The starting design is an 85-residue helical minibinder that lays its first two helices against a helix and a neighbouring loop of aspartate-semialdehyde dehydrogenase from Mycolicibacterium psychrotolerans. Every structure and binding outcome described here is computed rather than measured.

Target sequence: MYVDEDSSPVRVALIGCTGLLGDVIASSLRAEPGLMVVASVPLLASDSDIAALDADIVVWNAADEQRIAEWLNGYVPTSRVLAITTDGQGAALWELIPHRIELGALSPQSLVETIRGARVGPS

Starting binder sequence: SNNLEDIIMIEKLIKQAQELFKGYKKTVAESGLVSRKFLDLAWEINGIRYSKKLSNEEKVKRLKEKVDELKDALAELIEEAKRRQ

Modelled complex:
């Protein structure tokens, strides 16, 4: 039997995963080696408390993904978010990934044009 | 059947699935055994409940079938747990 000594489990936090759907989600994750459910909190938990859970991925039962987008922008967490949408009929993965674009040598004009064109947001 | 009777039956069938899930969680806690079949069926039941494509009458028919399968899957898990104890 092989044991992977280099891997720690993926830390999963559950947000609002209640009822039958929530039970299925939690039980499915707990049945998997290499995953650890480190927290299960209600939708009413504060955004700062969610950021403090120190999870690799947050599974978020969301009727509206706007809160997720605001949470990602406000706290800039290292976590990814798996949004469970439409009562389990859909899902979306949210990530904040550094995006470096090489611009080469600058000029005063290209500096200004670059700054004017800068936008921040998930893709 | 009428739409109200179907809605009431859907709620009854979901409550039955929730009770079966309580039994599943107890069995997992006591034995350490899991059942992918049980979990897959429970996922299907959630999908039927929230389907936008099925009439309530169709939901009742499918939920009855899946809850029966869910009950059988739990019974299989319980028997396996007994054999290992």
């Amino acid at each position: 039997m092989y044991v992977d000594e280099d891997s720690s489990p993926v830390r999963v936090a559950l947000i609002g995963c209640t009822g039958l759907l929530g039970d299925v989600i939690a039980s499915s994750l707990r049945a998997e080696p290499g995953l650890m459910v480190v927290a299960s909190v209600p939708l009413l938990a504060s955004d700062s408390d969610i950021a403090a859970l120190d999870a690799d991925i947050v599974v978020w039962n969301a009727a509206d993904e706007q809160r997720i987008a605001e949470w990602l922008n406000g706290y800039v967490p290292t976590s990814r978010v798996l949004a469970i949408t439409t009562d389990g009929q859909g899902a979306a993965l949210w990530e904040l990934i550094p995006h470096r674009i090489e611009l080469g040598a600058l000029s005063p004009q290209s500096l200004v044009e670059t700054i004017r064109g800068a936008r921040v947001g998930p893709s | 059947s009428n739409n109200l009777e179907d809605i009431i039956m859907i709620e009854k069938l979901i409550k039955q699935a929730q009770e079966l899930f309580k039994g599943y969680k107890k069995t997992v806690a006591e034995s350490g055994l899991v059942s992918r079949k049980f979990l897959d069926l429970a996922w299907e039941i959630n999908g039927i409940r929230y389907s936008k494509k099925l009439s309530n009458e169709e939901k009742v028919k499918r939920l009855k079938e899946k809850v029966d399968e869910l009950k059988d899957a739990l019974a299989e898990l319980i028997e396996e747990a007994k054999r290992r104890q």

From the binder's first helix, F21 rests on target D23, V24 and S27, and K25 forms a salt bridge with target D23. V34, in the connecting loop, meets target A31. Along the second helix, R36 pairs with target E32, L39 touches target S27, and W43 covers target L21, V24 and I25, while N46 and Y50 reach the target loop around D87.

## Step 1: F21N

The binder bearing F21N is predicted to fall far short of the reference, the best design so far and here the starting one. The phenylalanine lies across the target helix, whereas the asparagine variant cannot be placed reliably. A small polar amide probably cannot replace the ring's nonpolar surface.

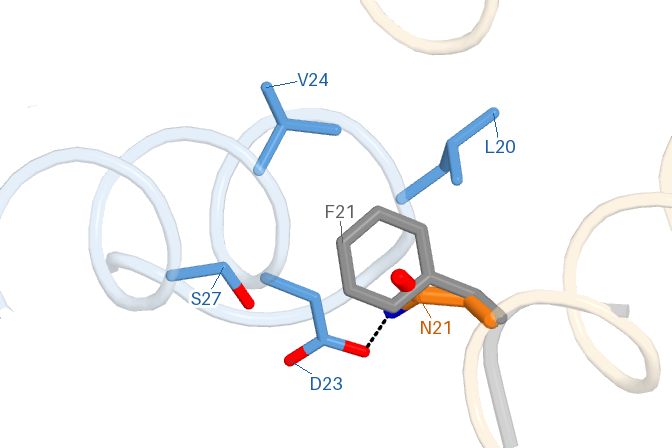
F21N beside target L20, D23, V24 and S27, with the old side chain gray, the new one orange and target residues blue. These views use one predicted model apiece and draw its polar contacts as dashes; a bond that most other predictions lack is treated as absent in the text.

## Step 2: K25M

Introducing K25M lowers the predicted affinity. The salt bridge from the first helix to target D23 disappears, and methionine only grazes target S27. Binder L39 gains a contact with target S28, but this apparently does not repay the lost charge pair.

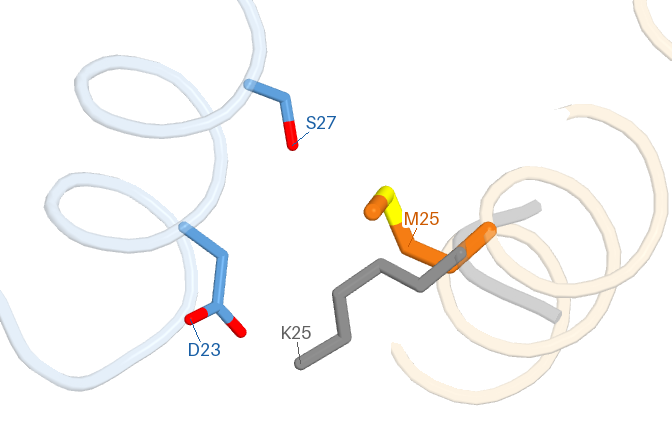
K25M with target D23 and S27.

## Step 3: Y50N

With Y50N, the modelled binder appears to bind about as tightly, and the reference is unchanged. Tyrosine leans on target D87 and Q89; asparagine gives up Q89 but stays against D87 and hydrogen-bonds to its backbone. The new bond may offset the lost packing.

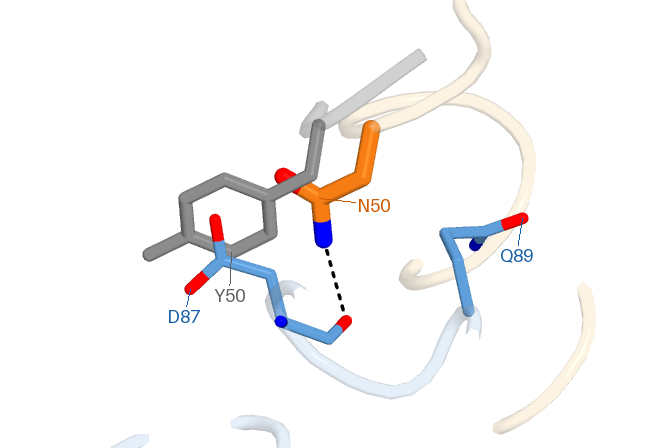
Y50N with target D87 and Q89.

## Step 4: N46E

Consider N46E, which lowers the computed affinity relative to the reference. Glutamate keeps the contact with target L21 and adds L20, but loses asparagine's hydrogen bond to the target D87 backbone. A carboxylate cannot donate such a bond, and its charge may sit poorly among leucines and near an aspartate.

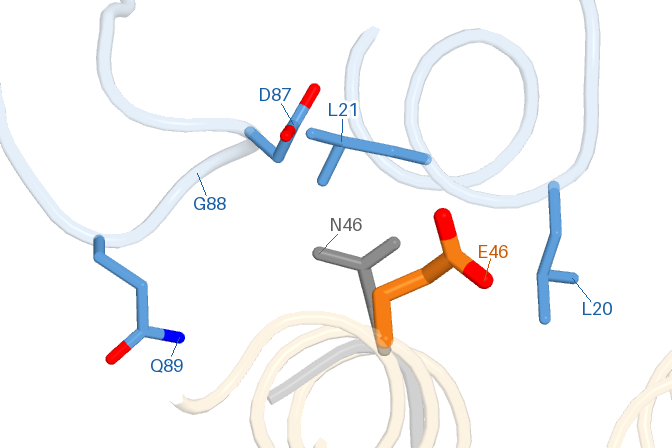
N46E with target L20, L21, D87, G88 and Q89.

## Step 5: I14F

In terms of predicted binding, I14F is an improvement, and it enters the reference. Isoleucine at this first-helix position makes no consistent target contact, while phenylalanine reaches target L20. Binder L39 also picks up target S28. The larger ring plausibly helps by burying more of the target leucine.

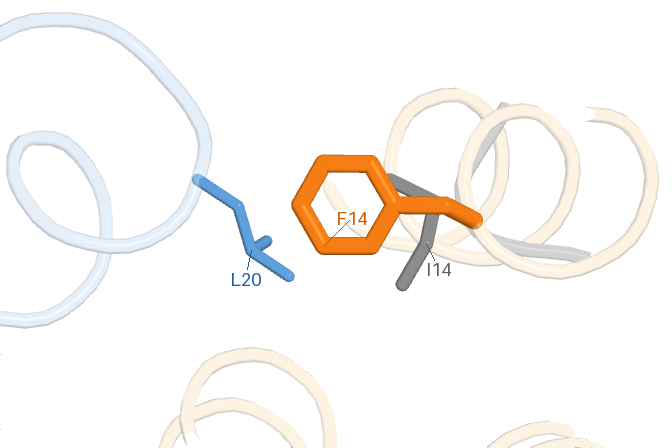
I14F with target L20.

## Step 6: N46Y

Carrying N46Y, the binder forms a weaker predicted interaction than the reference. Tyrosine spreads over target L20, L21, D87 and G88, and bonds to the backbone of target T86 instead of D87. Both replacements for binder N46 thus lose the D87 bond, suggesting that the compact amide's fit matters more than broader contact.

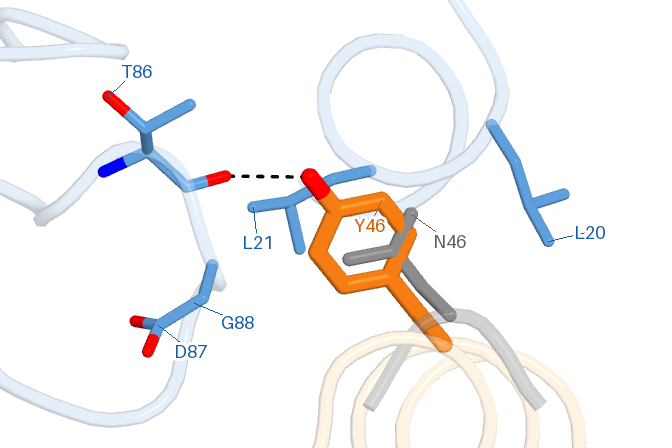
N46Y with target L20, L21, T86, D87 and G88.

## Step 7: Y24W

The binder bearing Y24W is predicted to underperform the reference. This first-helix tyrosine only brushes target S27, and tryptophan presses against it more fully. The contacts do not explain the loss.

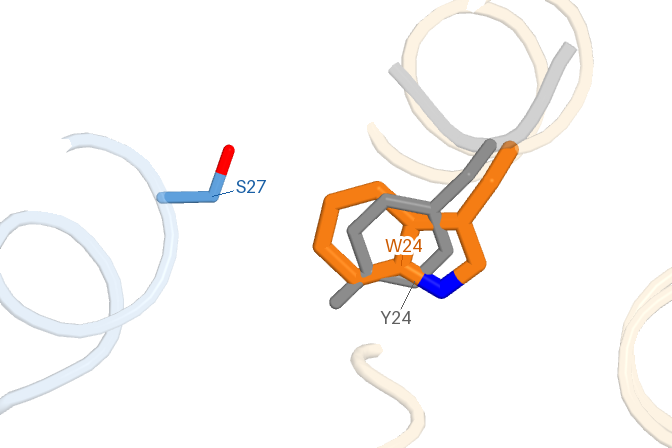
Y24W with target S27.

## Step 8: F21M

Introducing F21M raises the predicted affinity, and the edit joins I14F in the reference. Methionine keeps the ring's contacts with target L20, D23 and V24 but leaves S27, and binder K25 now lies against its salt-bridge partner, target D23. A flexible nonpolar chain may fit this surface better while preserving the hydrophobic character that asparagine lacks.

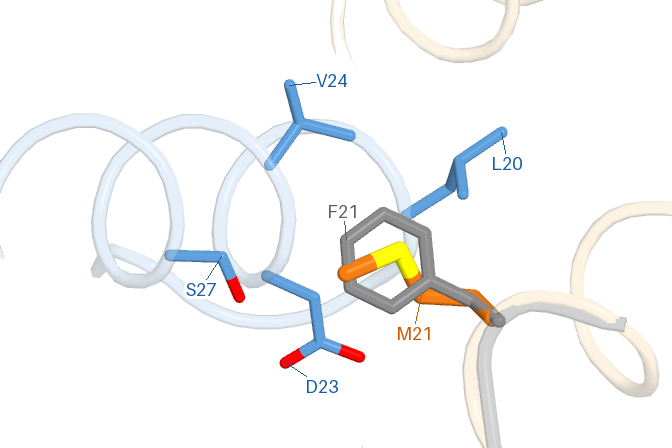
F21M with target L20, D23, V24 and S27.

## Step 9: A17K

With A17K, the modelled binder appears to bind far less tightly. The first-helix alanine sits just within reach of target L20, and with lysine no dependable binding arrangement emerges. A long, charged side chain probably crowds this nonpolar patch.

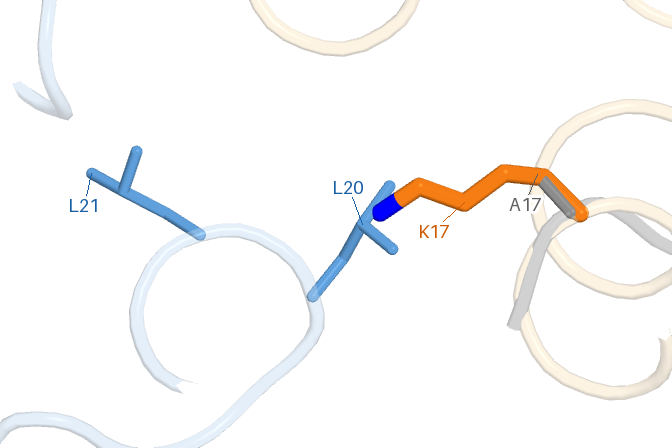
A17K laid onto the earlier design's pose, with target L20 and L21.

## Step 10: Y50L

For Y50L, the computed affinity is lower than that of the reference. Both side chains rest on target D87, so the contacts leave the difference unexplained. Since asparagine is tolerated here in the starting design, the target loop may prefer a partner with a polar group.

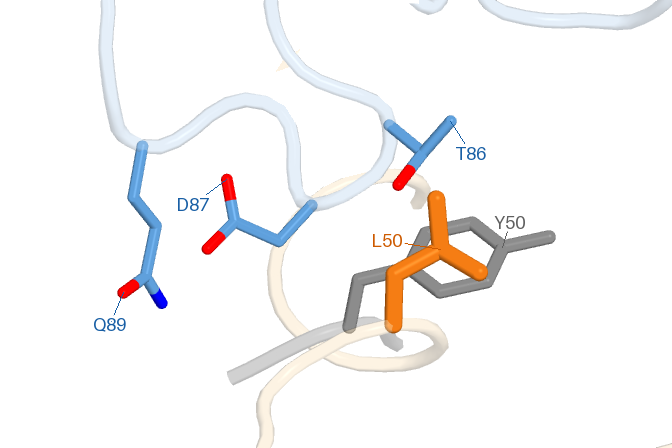
Y50L with target T86, D87 and Q89.

## Step 11: L39M

In terms of predicted binding, L39M is a setback. Leucine spans target V24, S27 and S28, whereas methionine holds only the serines, although binder I45 gains contact with target L20. The branched leucine seems better shaped to meet the valine.

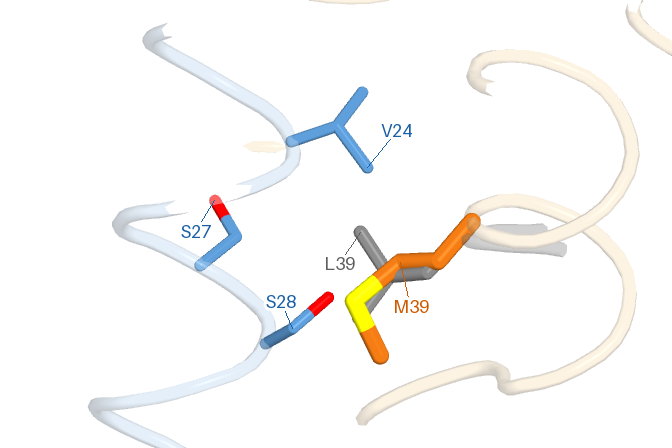
L39M with target V24, S27 and S28.

## Step 12: A42E

Carrying A42E, the binder is expected to interact far more weakly than the reference. This second-helix alanine lightly touches target L20 and V24, and the glutamate variant has no trustworthy placement. The likely cause is extra bulk and an unpaired charge within the hydrophobic centre of the interface.

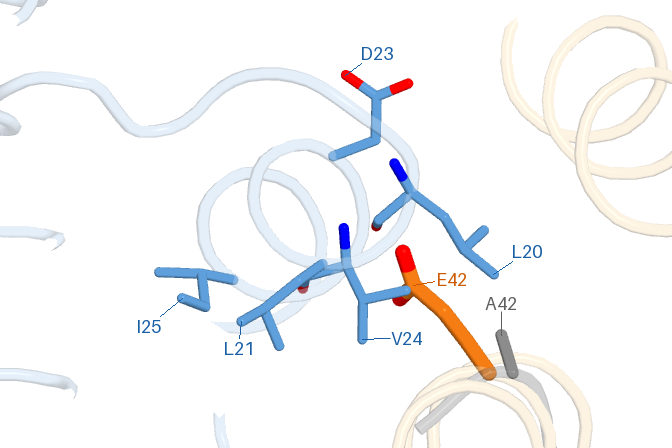
A42E laid onto the earlier design's pose, with target L20, L21, D23, V24 and I25.

## Step 13: M21H

The binder bearing M21H underperforms the reference in the predictions. Histidine keeps target L20 and D23 and hydrogen-bonds to S27, but loses V24, and binder K25 loses both its packing and its salt bridge with target D23. New bonds from binder W43 and N46 to the target loop apparently do not compensate. As with asparagine, polarity seems ill suited to this position.

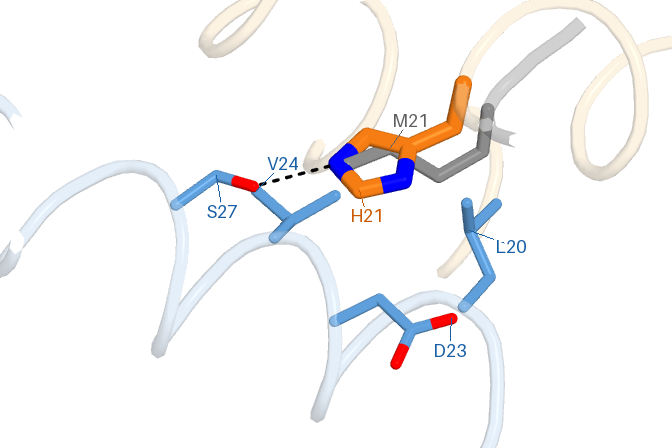
M21H with target L20, D23, V24 and S27.

## Step 14: Q18R

Introducing Q18R leaves the predicted affinity about the same, and the edit is not kept. Glutamine skims target L20, and arginine skims target G19 and L20. This first-helix position seems too peripheral for the added charge to matter.

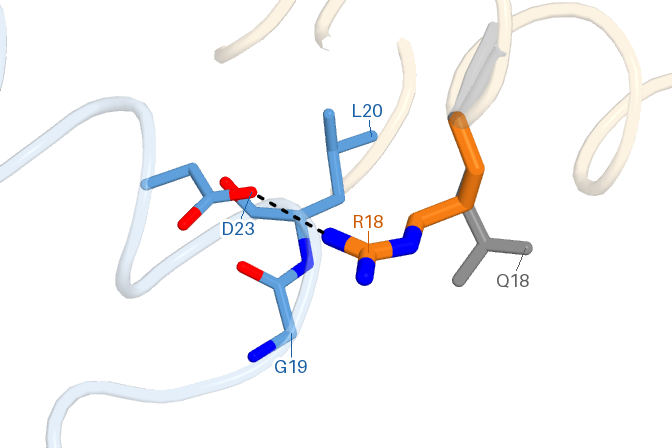
Q18R with target G19, L20 and D23.

## Step 15: I45L

With I45L, the modelled binder appears to bind about as tightly, so the reference retains isoleucine. Both isomers make only glancing contact from the second helix to target L20, which probably leaves their different branching with little effect.

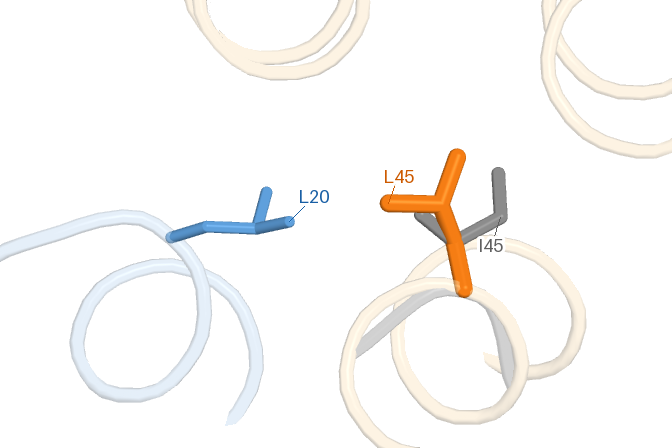
I45L with target L20.

## Step 16: R36Y

Consider R36Y, which raises the computed affinity and is carried forward. A hydrogen bond to target E32 replaces the salt bridge. Farther along the helix, binder W43 now meets target G88 and bonds to its backbone, and binder N46 bonds to the target T86 backbone. The gain may reflect better seating against the loop, although the same contacts accompany M21H and so do not guarantee an improvement.

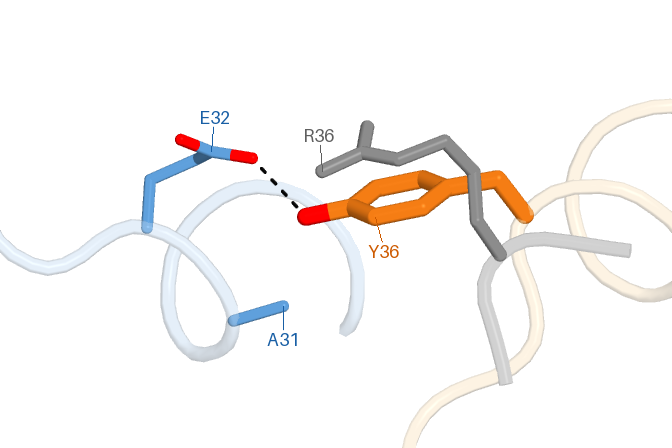
R36Y with target A31 and E32.

## Step 17: K82R

In terms of predicted binding, K82R is neither a gain nor a loss, and it is not adopted. Neither side chain engages the target consistently from this position in the third helix, and the charge is conserved.

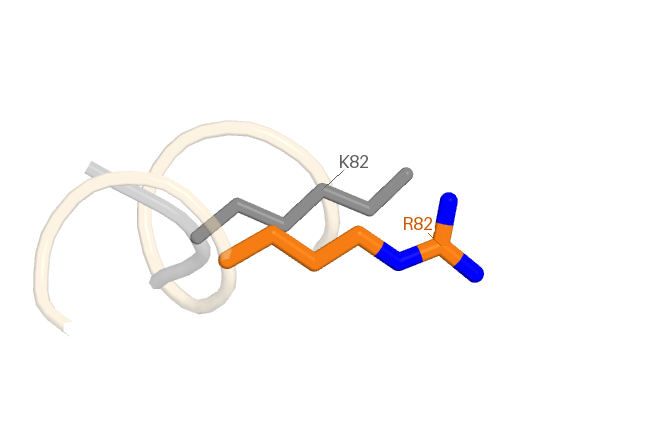
K82R, with no target residue near enough to be drawn.

## The resulting design

The best design carries I14F, F21M and R36Y, and is predicted to bind far better than the starting one.

Final binder sequence: SNNLEDIIMIEKLFKQAQELMKGYKKTVAESGLVSYKFLDLAWEINGIRYSKKLSNEEKVKRLKEKVDELKDALAELIEEAKRRQ

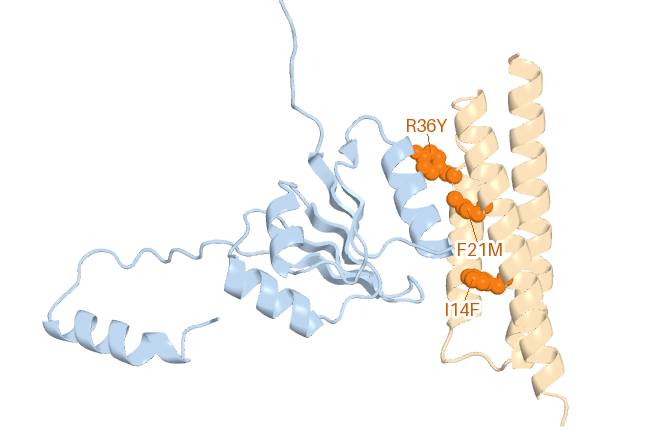
The final complex, with the target pale blue, the binder pale orange and side chains that differ from the start as orange spheres.

The predictions favor a binder that covers target L20, L21, V24 and I25 with well-fitted nonpolar side chains: an aromatic ring at binder position 14, flexible methionine at 21 and branched leucine at 39. Binder W43 is central to this patch, though no edit tests it. Around the patch, they favor a positive charge at binder position 25 for target D23, tyrosine at 36 for target E32, asparagine at 46 for the target loop's backbone, and a side chain capable of hydrogen bonding at 50.

They most strongly disfavor long, charged replacements for binder A17 and A42, and a small polar residue at binder position 21. Added bulk at binder positions 24 and 46 also lowers predicted affinity, even though it increases contact with the target.